The target is a DNA-binding helix-turn-helix protein from Actinomycetes. Its site in this run was a helical surface formed by the N-terminal and C-terminal parts of the chain, with both charged and nonpolar side chains. The binder was an antibody Fv. All structures and effects on binding were computed with a model, and none was measured.

Target sequence: MSDTSEFEDRSSDWKTGTWPQKLWREAVGETIREARTERGDRLTDVAERAGVSTQYLSEIERGLKDPSSEVLHAVSGALDLTTREVTRRSSELIECATARLEVFLAA

Starting design: VH: QVQLVQSGAEVKKPGASVKVSCKASGYTLSLRAMHWVRQAPGQGLEWMGEIFPFFDLANYNEKFKSRVTMTRDTSTSTVYMELSSLRSEDTAVYYCARSRVDYSLGLWGQGTTVTVSS VL: DIQMTQSPSSLSASVGDRVTITCRASQGISNKLAWYQQKPGKAPKLLIYSASSLHTGVPSRFSGSGSGTDFTFTISSLQPEDIATYYCQQSSSLPFTFGQGTKLEIK

Structure prediction before any mutation:
């Protein structure tokens, strides 16, 4: 049985075939964090504008929570982004990161 | 505002090893690759390798492959580059840099000077 | 390994001049070419990515063009603060490689 720290051992997750969902959460979280930090916004400010707790936004940014469509839309709007743009950036991040992984898996 | 902060200058003797750290302020582990690039005094830039911290996977320049190891620490959001069997020609400034999605290097650490002298 | 050859190795120009630096790849790299500026004692700074795209915050007097094997970097009107060494870098295949650099000085 996996222990409670499985999110911290992310390399093991991609080898066991559970990585697609974890990878999506990580990519969305990183996209949100990058957009927030590019704006110079504090976590508390974005959380307030989005109507979520600061802790919950922090968990989203760290890839620990899967936000609902409504929450993702609210967070995106708080960053002056559409959900479409957040999704596009997240997909691009995944594509870039997995290009090397596909080479390793093919070998 | 994201910064890459590297460990301080090192002075080493030939045959020793050096381990340089690079911490991304404000981040946990990233899906973006962290690259290591060195620059000997008065010389150009030389790519040493990359690590994808999320996957814990590294690709090394063959020139360094037998002597370089890149690792990461999930608890501190830090990547490391260790170069062993140091020679005087390893005297250089060592940079970490985070890649963009197009693989250009958009964010650079301040550099770590490593001096190898007898 | 893809060899990147810059030309010239150094040049002097006057403020207001148009400056052109070229970079040639030993094999086709599509548009996978970046240009960096490095001032003494400082880390390199990304100026141009994907051969012609201007990085955020970079003045519009900087531009890049080319694809395949032949690339050009241009400063349309040289400013005193542009004294630096300039590097091209390919990201088409591992290992990533840099040109040898072009040192730019003001007359």
């Amino acid at each position: 049985m996996s222990d409670t720290s499985e999110f911290e051992d992310r390399s093991s997750d991609w080898k066991t075939g559970t990585w697609p969902q974890k990878l999506w959460r990580e990519a969305v979280g990183e996209t949100i964090r990058e957009a927030r930090t590019e704006r110079g916004d504090r976590l508390t400010d974005v959380a307030e504008r989005a109507g979520v707790s600061t802790q919950y936004l922090s968990e989203i940014e760290r890839g620990l929570k899967d936000p609902s469509s409504e929450v993702l839309h609210a967070v995106s709007g708080a960053l002056d982004l559409t959900t479409r743009e957040v999704t596009r950036r997240s997909s691009e991040l995944i594509e870039c990161a997995t290009a090397r992984l596909e080479v390793f898996l093919a070998a | 505002q994201v910064q890459l902060v590297q460990s301080g200058a090192e002075v080493k003797k030939p045959g020793a090893s050096v381990k340089v750290s690079c911490k991304a302020s404000g981040y946990t582990l990233s899906l973006r690759a962290m690259h290591w690039v060195r620059q000997a005094p008065g010389q150009g830039l030389e790519w040493m390798g990359e690590i994808f911290p999320f996957f814990d996977l590294a690709n090394y320049n063959e020139k360094f492959k037998s002597r370089v190891t890149m690792t990461r620490d999930t608890s501190t959001s830090t990547v490391y580059m260790e170069l062993s069997s140091l020679r005087s020609e390893d005297t250089a400034v060592y940079y970490c840099a985070r890649s963009r999605v197009d693989y250009s290097l958009g964010l650079w650490g301040q550099g770590t000077t490593v001096t190898v002298s007898s | 390994d893809i060899q990147m050859t810059q030309s010239p190795s150094s040049l002097s120009a006057s403020v207001g001049d148009r400056v052109t630096i070229t970079c040639r790849a030993s094999q086709g790299i599509s548009n996978k070419l970046a240009w960096y500026q490095q001032k003494p004692g400082k880390a390199p700074k990304l100026l141009i990515y994907s051969a012609s795209s201007l990085h955020t915050g970079v003045p519009s007097r900087f531009s890049g063009s080319g694809s395949g094997t032949d690339f050009t970097f241009t400063i349309s009107s040289l400013q005193p603060e542009d004294i630096a060494t300039y590097y091209c870098q390919q990201s088409s295949s591992l290992p990533f490689t840099f040109g040898q650099g072009t040192k730019l000085e003001i007359k």

Numbering runs sequentially along each chain, not by an antibody scheme. Binder residues are marked VH or VL, and unmarked residues belong to the target. Each step was made on the template, meaning the best design so far, and compared with it.

Step 1 combined VH L31A, VH V101W and VL L94D. VH L31, in CDR-H1, had packed against L23, E26, A27 and L93 and hydrogen-bonded to E30 through its backbone. VH V101, in CDR-H3, had touched E92, L93 and C96, and VL L94, in CDR-L3, lay against R100. Following these substitutions, predicted binding was greatly reduced. The model found no reliable pose. Lost packing, crowding by tryptophan or the new charge could each have contributed.

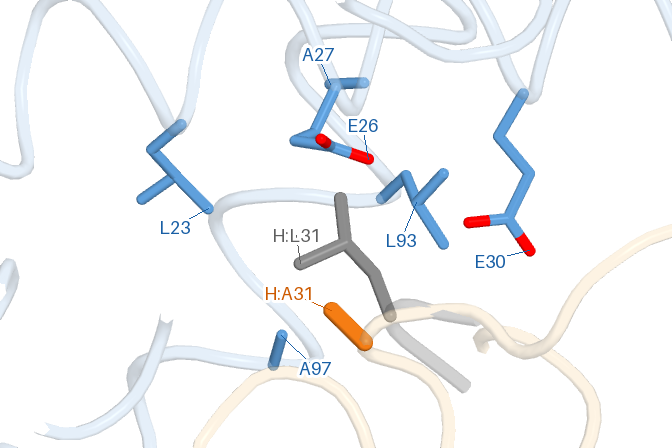
VH L31A, laid onto the earlier design's pose near L23, E26, A27, E30 and L93, with the old side chain gray, the new one orange and target residues blue. Only one of the repeated predictions is pictured each time, with dashes for its possible hydrogen bonds; the text follows the consensus of the predictions, so the two can differ.

Step 2 tried VL L94I alone, at the leucine resting on R100. The effect on predicted binding was roughly neutral. Isoleucine only grazed R100, which suggested that a similarly sized aliphatic residue could serve without reproducing leucine's packing.

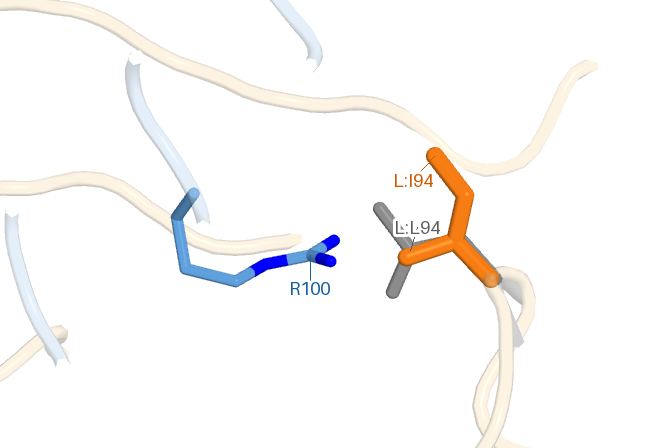
VL L94I beside target R100.

Step 3 made VH Y27W in CDR-H1, where tyrosine had packed against R33 and E34 and hydrogen-bonded to E34. This substitution tended to leave modelled binding alone. Tryptophan kept only a faint contact with R33, so the tyrosine's interactions were probably dispensable.

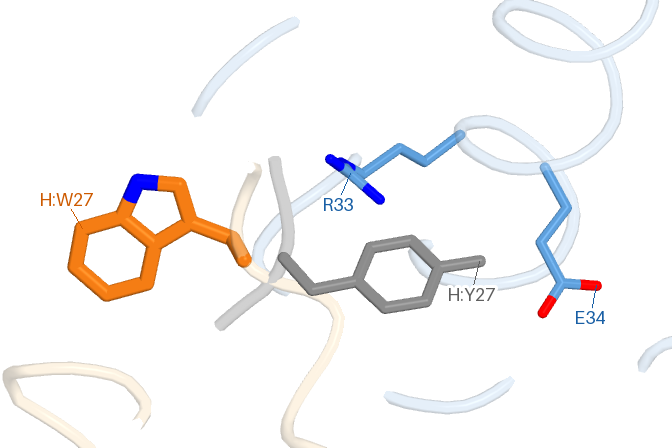
VH Y27W with target R33 and E34.

Step 4 made VH Y103R in CDR-H3. The tyrosine had lain against C96 and R100 and hydrogen-bonded to the C96 backbone. The variant was predicted to lose a great deal of affinity. It could not be placed with confidence. This single substitution marked the position as important, probably because the ring and hydroxyl fitted the helix, while arginine also brought a positive charge toward R100.

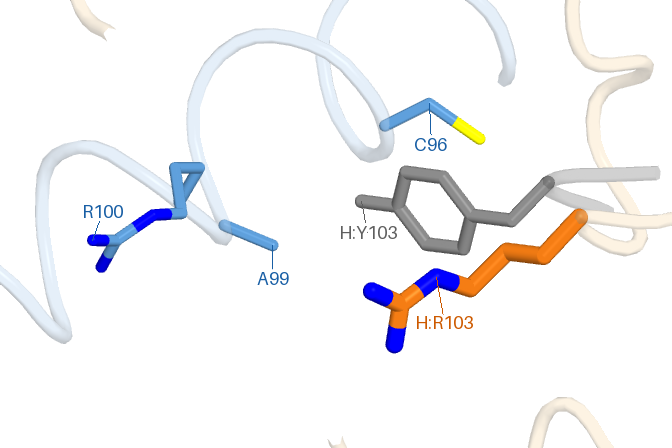
VH Y103R with target C96, A99 and R100.

Step 5 combined VH N59S, VH R98F and VL L94E. VH N59, in CDR-H2, had packed against F104, VH R98 in CDR-H3 had only brushed E34, and VL L94 touched R100. In complex with the target, the variant was predicted to bind far less favorably than the template. No dependable pose emerged. Glutamate might seem a natural partner for R100, but VH E50 already formed a salt bridge there, and a second acid may have been unhelpful. Its effect could not be separated from the others.

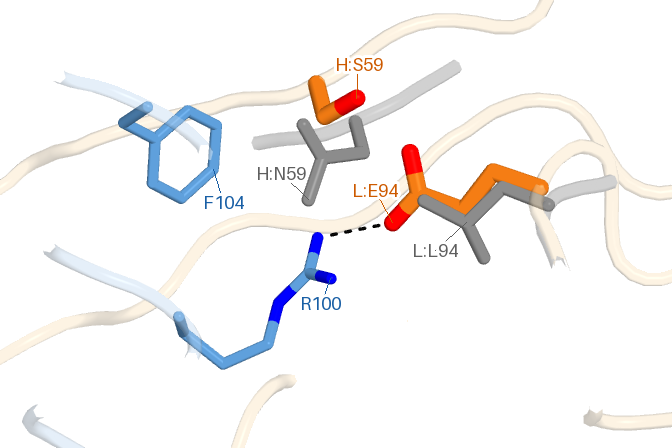
VH N59S and VL L94E with target R100 and F104.

Step 6 combined VH T28D, VH F52Q and VL L94E. VH T28, in CDR-H1, had been in marginal contact with R62, VH F52 in CDR-H2 had covered A97 and R100, and VL L94 also met R100. Following these changes, computed binding fell sharply. The pose was again uncertain. Every variant with an acid at VL 94 had fared badly, although each carried other substitutions too.

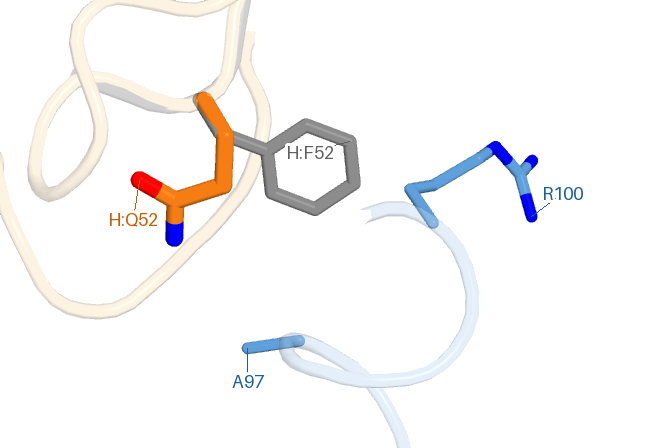
VH F52Q, laid onto the earlier design's pose, with target A97 and R100.

Step 7 made VH L29I, at a CDR-H1 leucine that scarcely reached E26. The effect on predicted binding was about neutral. Isoleucine brushed E26 and R33, and VH Q1 came to rest on T37. A conservative change at such a peripheral position probably had little to alter.

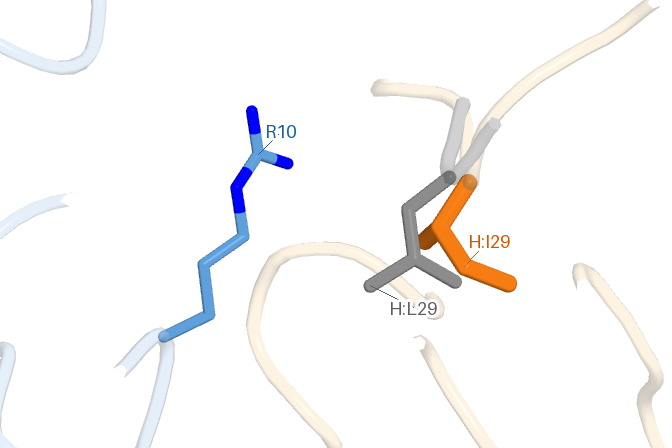
VH L29I with target R10.

Step 8 made VH S30G in CDR-H1, where serine had hydrogen-bonded to E30. This substitution improved modelled binding, and the variant became the template. Glycine made only light contact with E26 and E30, while VH G26 lost its backbone hydrogen bond to R33 and VH Y27 its packing there. The contacts did not explain the gain, though glycine's backbone freedom may have let the loop settle better.

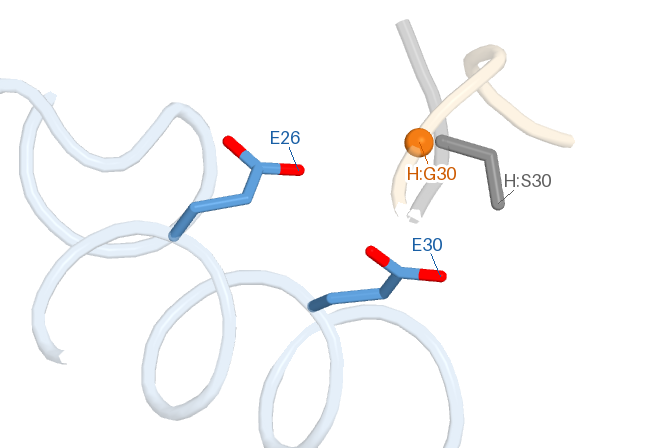
VH S30G with target E26 and E30.

Step 9 tried VH N59S alone, at the asparagine lying against F104. The variant was predicted to lose affinity. Serine still packed on F104, and VH R32 gained a salt bridge with E30, so the contacts offered no clear cause. Asparagine's longer amide side chain may simply have fitted this end of the helix better.

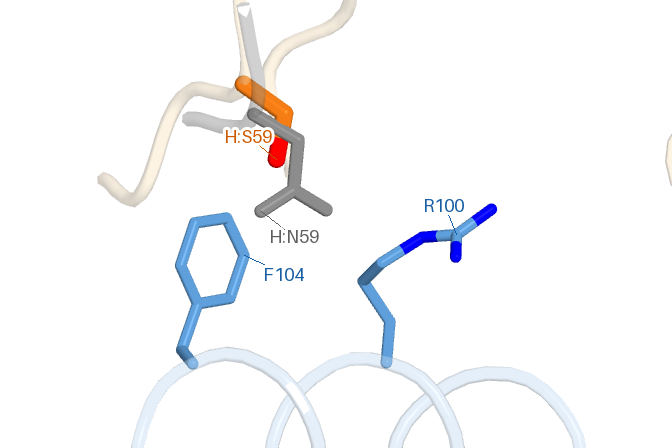
VH N59S with target R100 and F104.

Step 10 made VH L57I in CDR-H2, where leucine had touched W14 and F104. In the modelled complex, the variant was predicted to bind more favorably than the template, and it became the new template, carrying VH S30G along. Isoleucine kept both contacts and added L101, while VH F52 gained packing on A97. Fuller coverage of this hydrophobic patch was the likely reason.

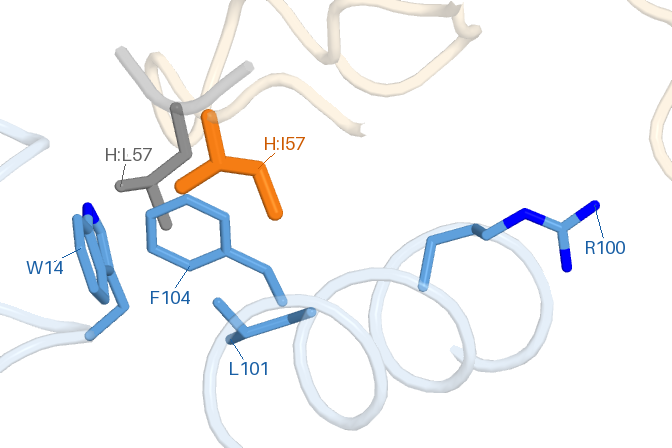
VH L57I with target W14, R100, L101 and F104.

Step 11 made VL L94P, at the leucine flanking R100. Following this substitution, predicted binding was reduced. Proline still touched R100, but VH E50 lost its packing on R100 and VH F52 its packing on A97. The rigid residue may have disturbed how the two chains met around the helix.

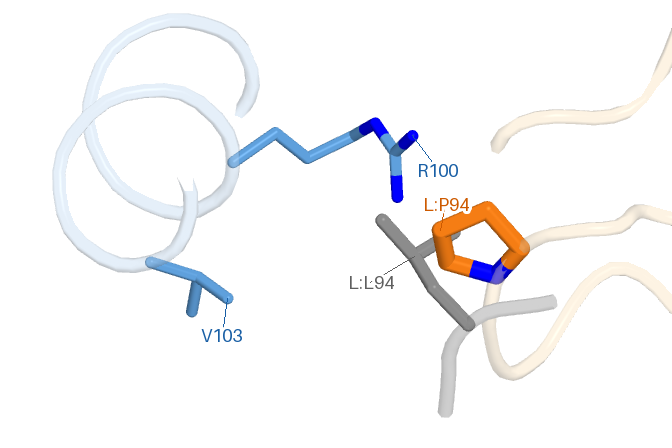
VL L94P with target R100 and V103.

Step 12 combined VH L29R, VH R32S and VH Y103S. VH L29 had no stable contact, VH R32 in CDR-H1 packed on E34 and L93 and formed a salt bridge with E34, and VH Y103 held C96 and R100. The effect on computed binding was severely detrimental. VH R29 paired with E26, touched F7 and hydrogen-bonded to the R62 backbone, but sat near the like charge of R10. VH S32 hydrogen-bonded to E30, and the VH G26 backbone to R33. VH S103 hardly reached C96 or R100, and VH V101 lost its packing on C96. The new polar contacts apparently could not make up for what was removed. Losing the tyrosine was a plausible cause given step 4, but was not isolated here.

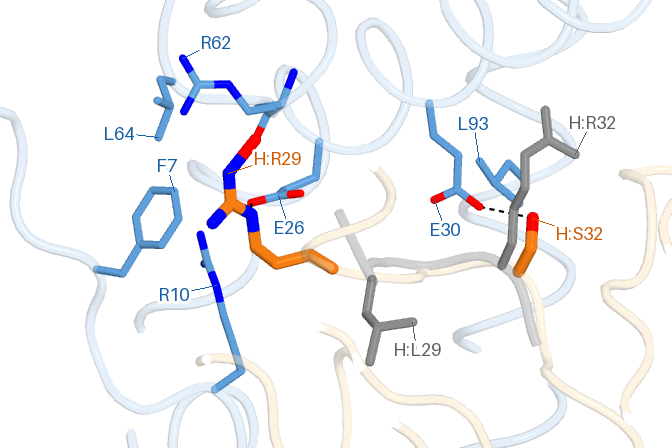
VH L29R and VH R32S, with the old binder laid onto the new pose, near target F7, R10, E26, E30, R62 and L93.

Step 13 made VL F96W in CDR-L3, where phenylalanine had packed against R100. This substitution worsened modelled binding. Tryptophan kept that contact, but VH Y103 lost its hydrogen bond to the C96 backbone. The larger ring may have nudged the tyrosine out of position.

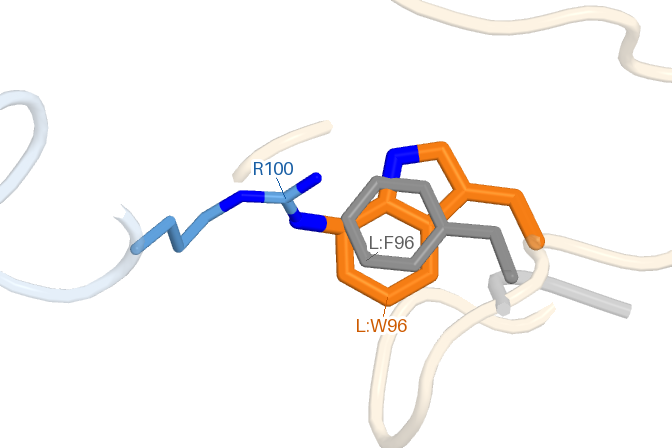
VL F96W beside target R100.

Step 14 made VL L94W, again at the leucine next to R100. The variant was predicted to lose affinity. Tryptophan reached V103 and F104 as well as R100, and VH V2 touched T37. However, VH E50 no longer packed on R100, nor VH F52 and VH F55 on A97. As with proline, the cost seemed to fall on CDR-H2, despite the wider contact at the substituted position.

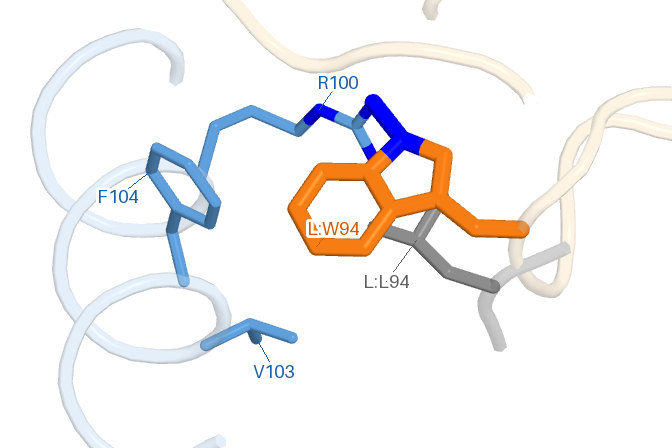
VL L94W with target R100, V103 and F104.

Step 15 combined VH F52N, VH I57F and VH R100G. VH F52 had packed on A97 and R100, VH I57 on W14, L101 and F104, and VH R100 in CDR-H3 had only skimmed C96. In complex with the target, the variant was predicted to bind more favorably, and it became the template, with all three substitutions retained. VH N52 just touched A97, VH G100 had no lasting contact, and VH F57 packed on R100, L101 and F104. VH N59 gained a hydrogen bond to the R100 backbone, the VH R32 backbone bonded to E30, and VH V2 met T37, while VH V101 lost L93 and C96. The new ring may have taken over the old one's role against R100, but no substitution could be credited alone.

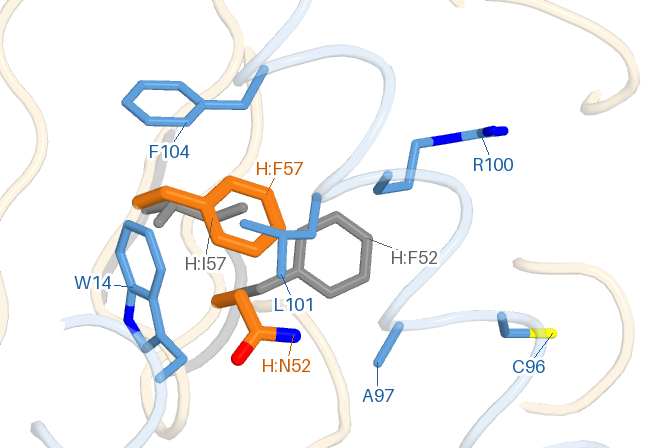
VH I57F and VH F52N with target W14, A97, R100, L101 and F104.

Step 16 made VH R32L. The arginine had formed a salt bridge with E34, packed on E34 and L93, and hydrogen-bonded to E30 through its backbone. Following this substitution, predicted binding was reduced. Leucine kept only L93, while VH T28 lost a hydrogen bond to R33 and VH L31 its packing on L93. VH R98 picked up a salt bridge with E34 and VH V101 regained L93 and C96, apparently without compensating. Arginine probably suited the position because it served both the acidic helix and the neighboring leucine.

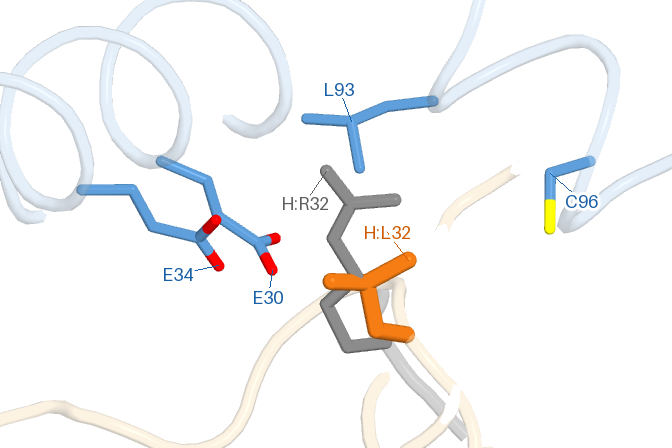
VH R32L with target E30, E34, L93 and C96.

The best design was that of step 15, which differed from the start by VH S30G, VH F52N, VH L57F and VH R100G. Its predicted binding was far better than the starting design's, and its interface was modelled with confidence.

Final design: VH: QVQLVQSGAEVKKPGASVKVSCKASGYTLGLRAMHWVRQAPGQGLEWMGEINPFFDFANYNEKFKSRVTMTRDTSTSTVYMELSSLRSEDTAVYYCARSGVDYSLGLWGQGTTVTVSS VL: DIQMTQSPSSLSASVGDRVTITCRASQGISNKLAWYQQKPGKAPKLLIYSASSLHTGVPSRFSGSGSGTDFTFTISSLQPEDIATYYCQQSSSLPFTFGQGTKLEIK

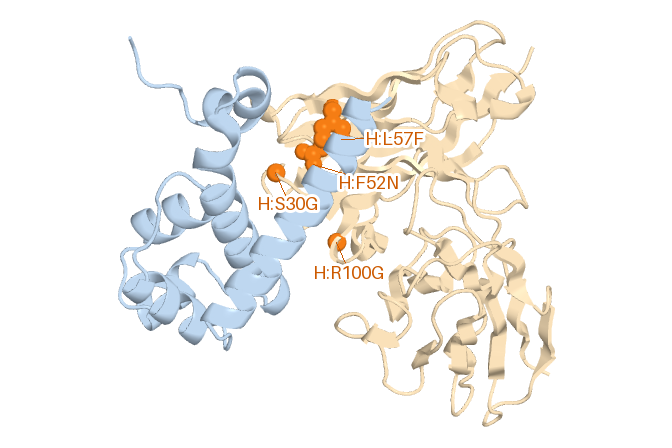
The final complex, with the target pale blue, the binder pale orange and side chains that differ from the start shown as orange spheres.

Overall, the predictions favored a binder that enclosed R100 and covered the nonpolar surface beside it. Tyrosine at VH 103 packed there and bonded to the C96 backbone, VH E50 supplied the countercharge, and VL F96 and a medium aliphatic residue at VL 94 flanked the arginine. Toward L101 and F104, the model preferred a hydrophobic residue reaching both from VH 57 (isoleucine, or phenylalanine alongside VH N52 and VH G100), and asparagine over serine at VH 59. VH F55 and VH L31 covered the surface around L23 and A97, though neither was tested alone. Along the helix bearing E30 and E34, glycine was favored at VH 30 and arginine at VH 32, while VH 27 and VH 29 tolerated conservative changes.

The predictions argued against replacing VH Y103 or VH R32, against tryptophan at VL 94 or VL 96, and against proline at VL 94. Acids at VL 94 were also suspect, though seen only in combinations. Added contacts did not reliably help when neighboring residues lost their hold on C96, A97 or R100.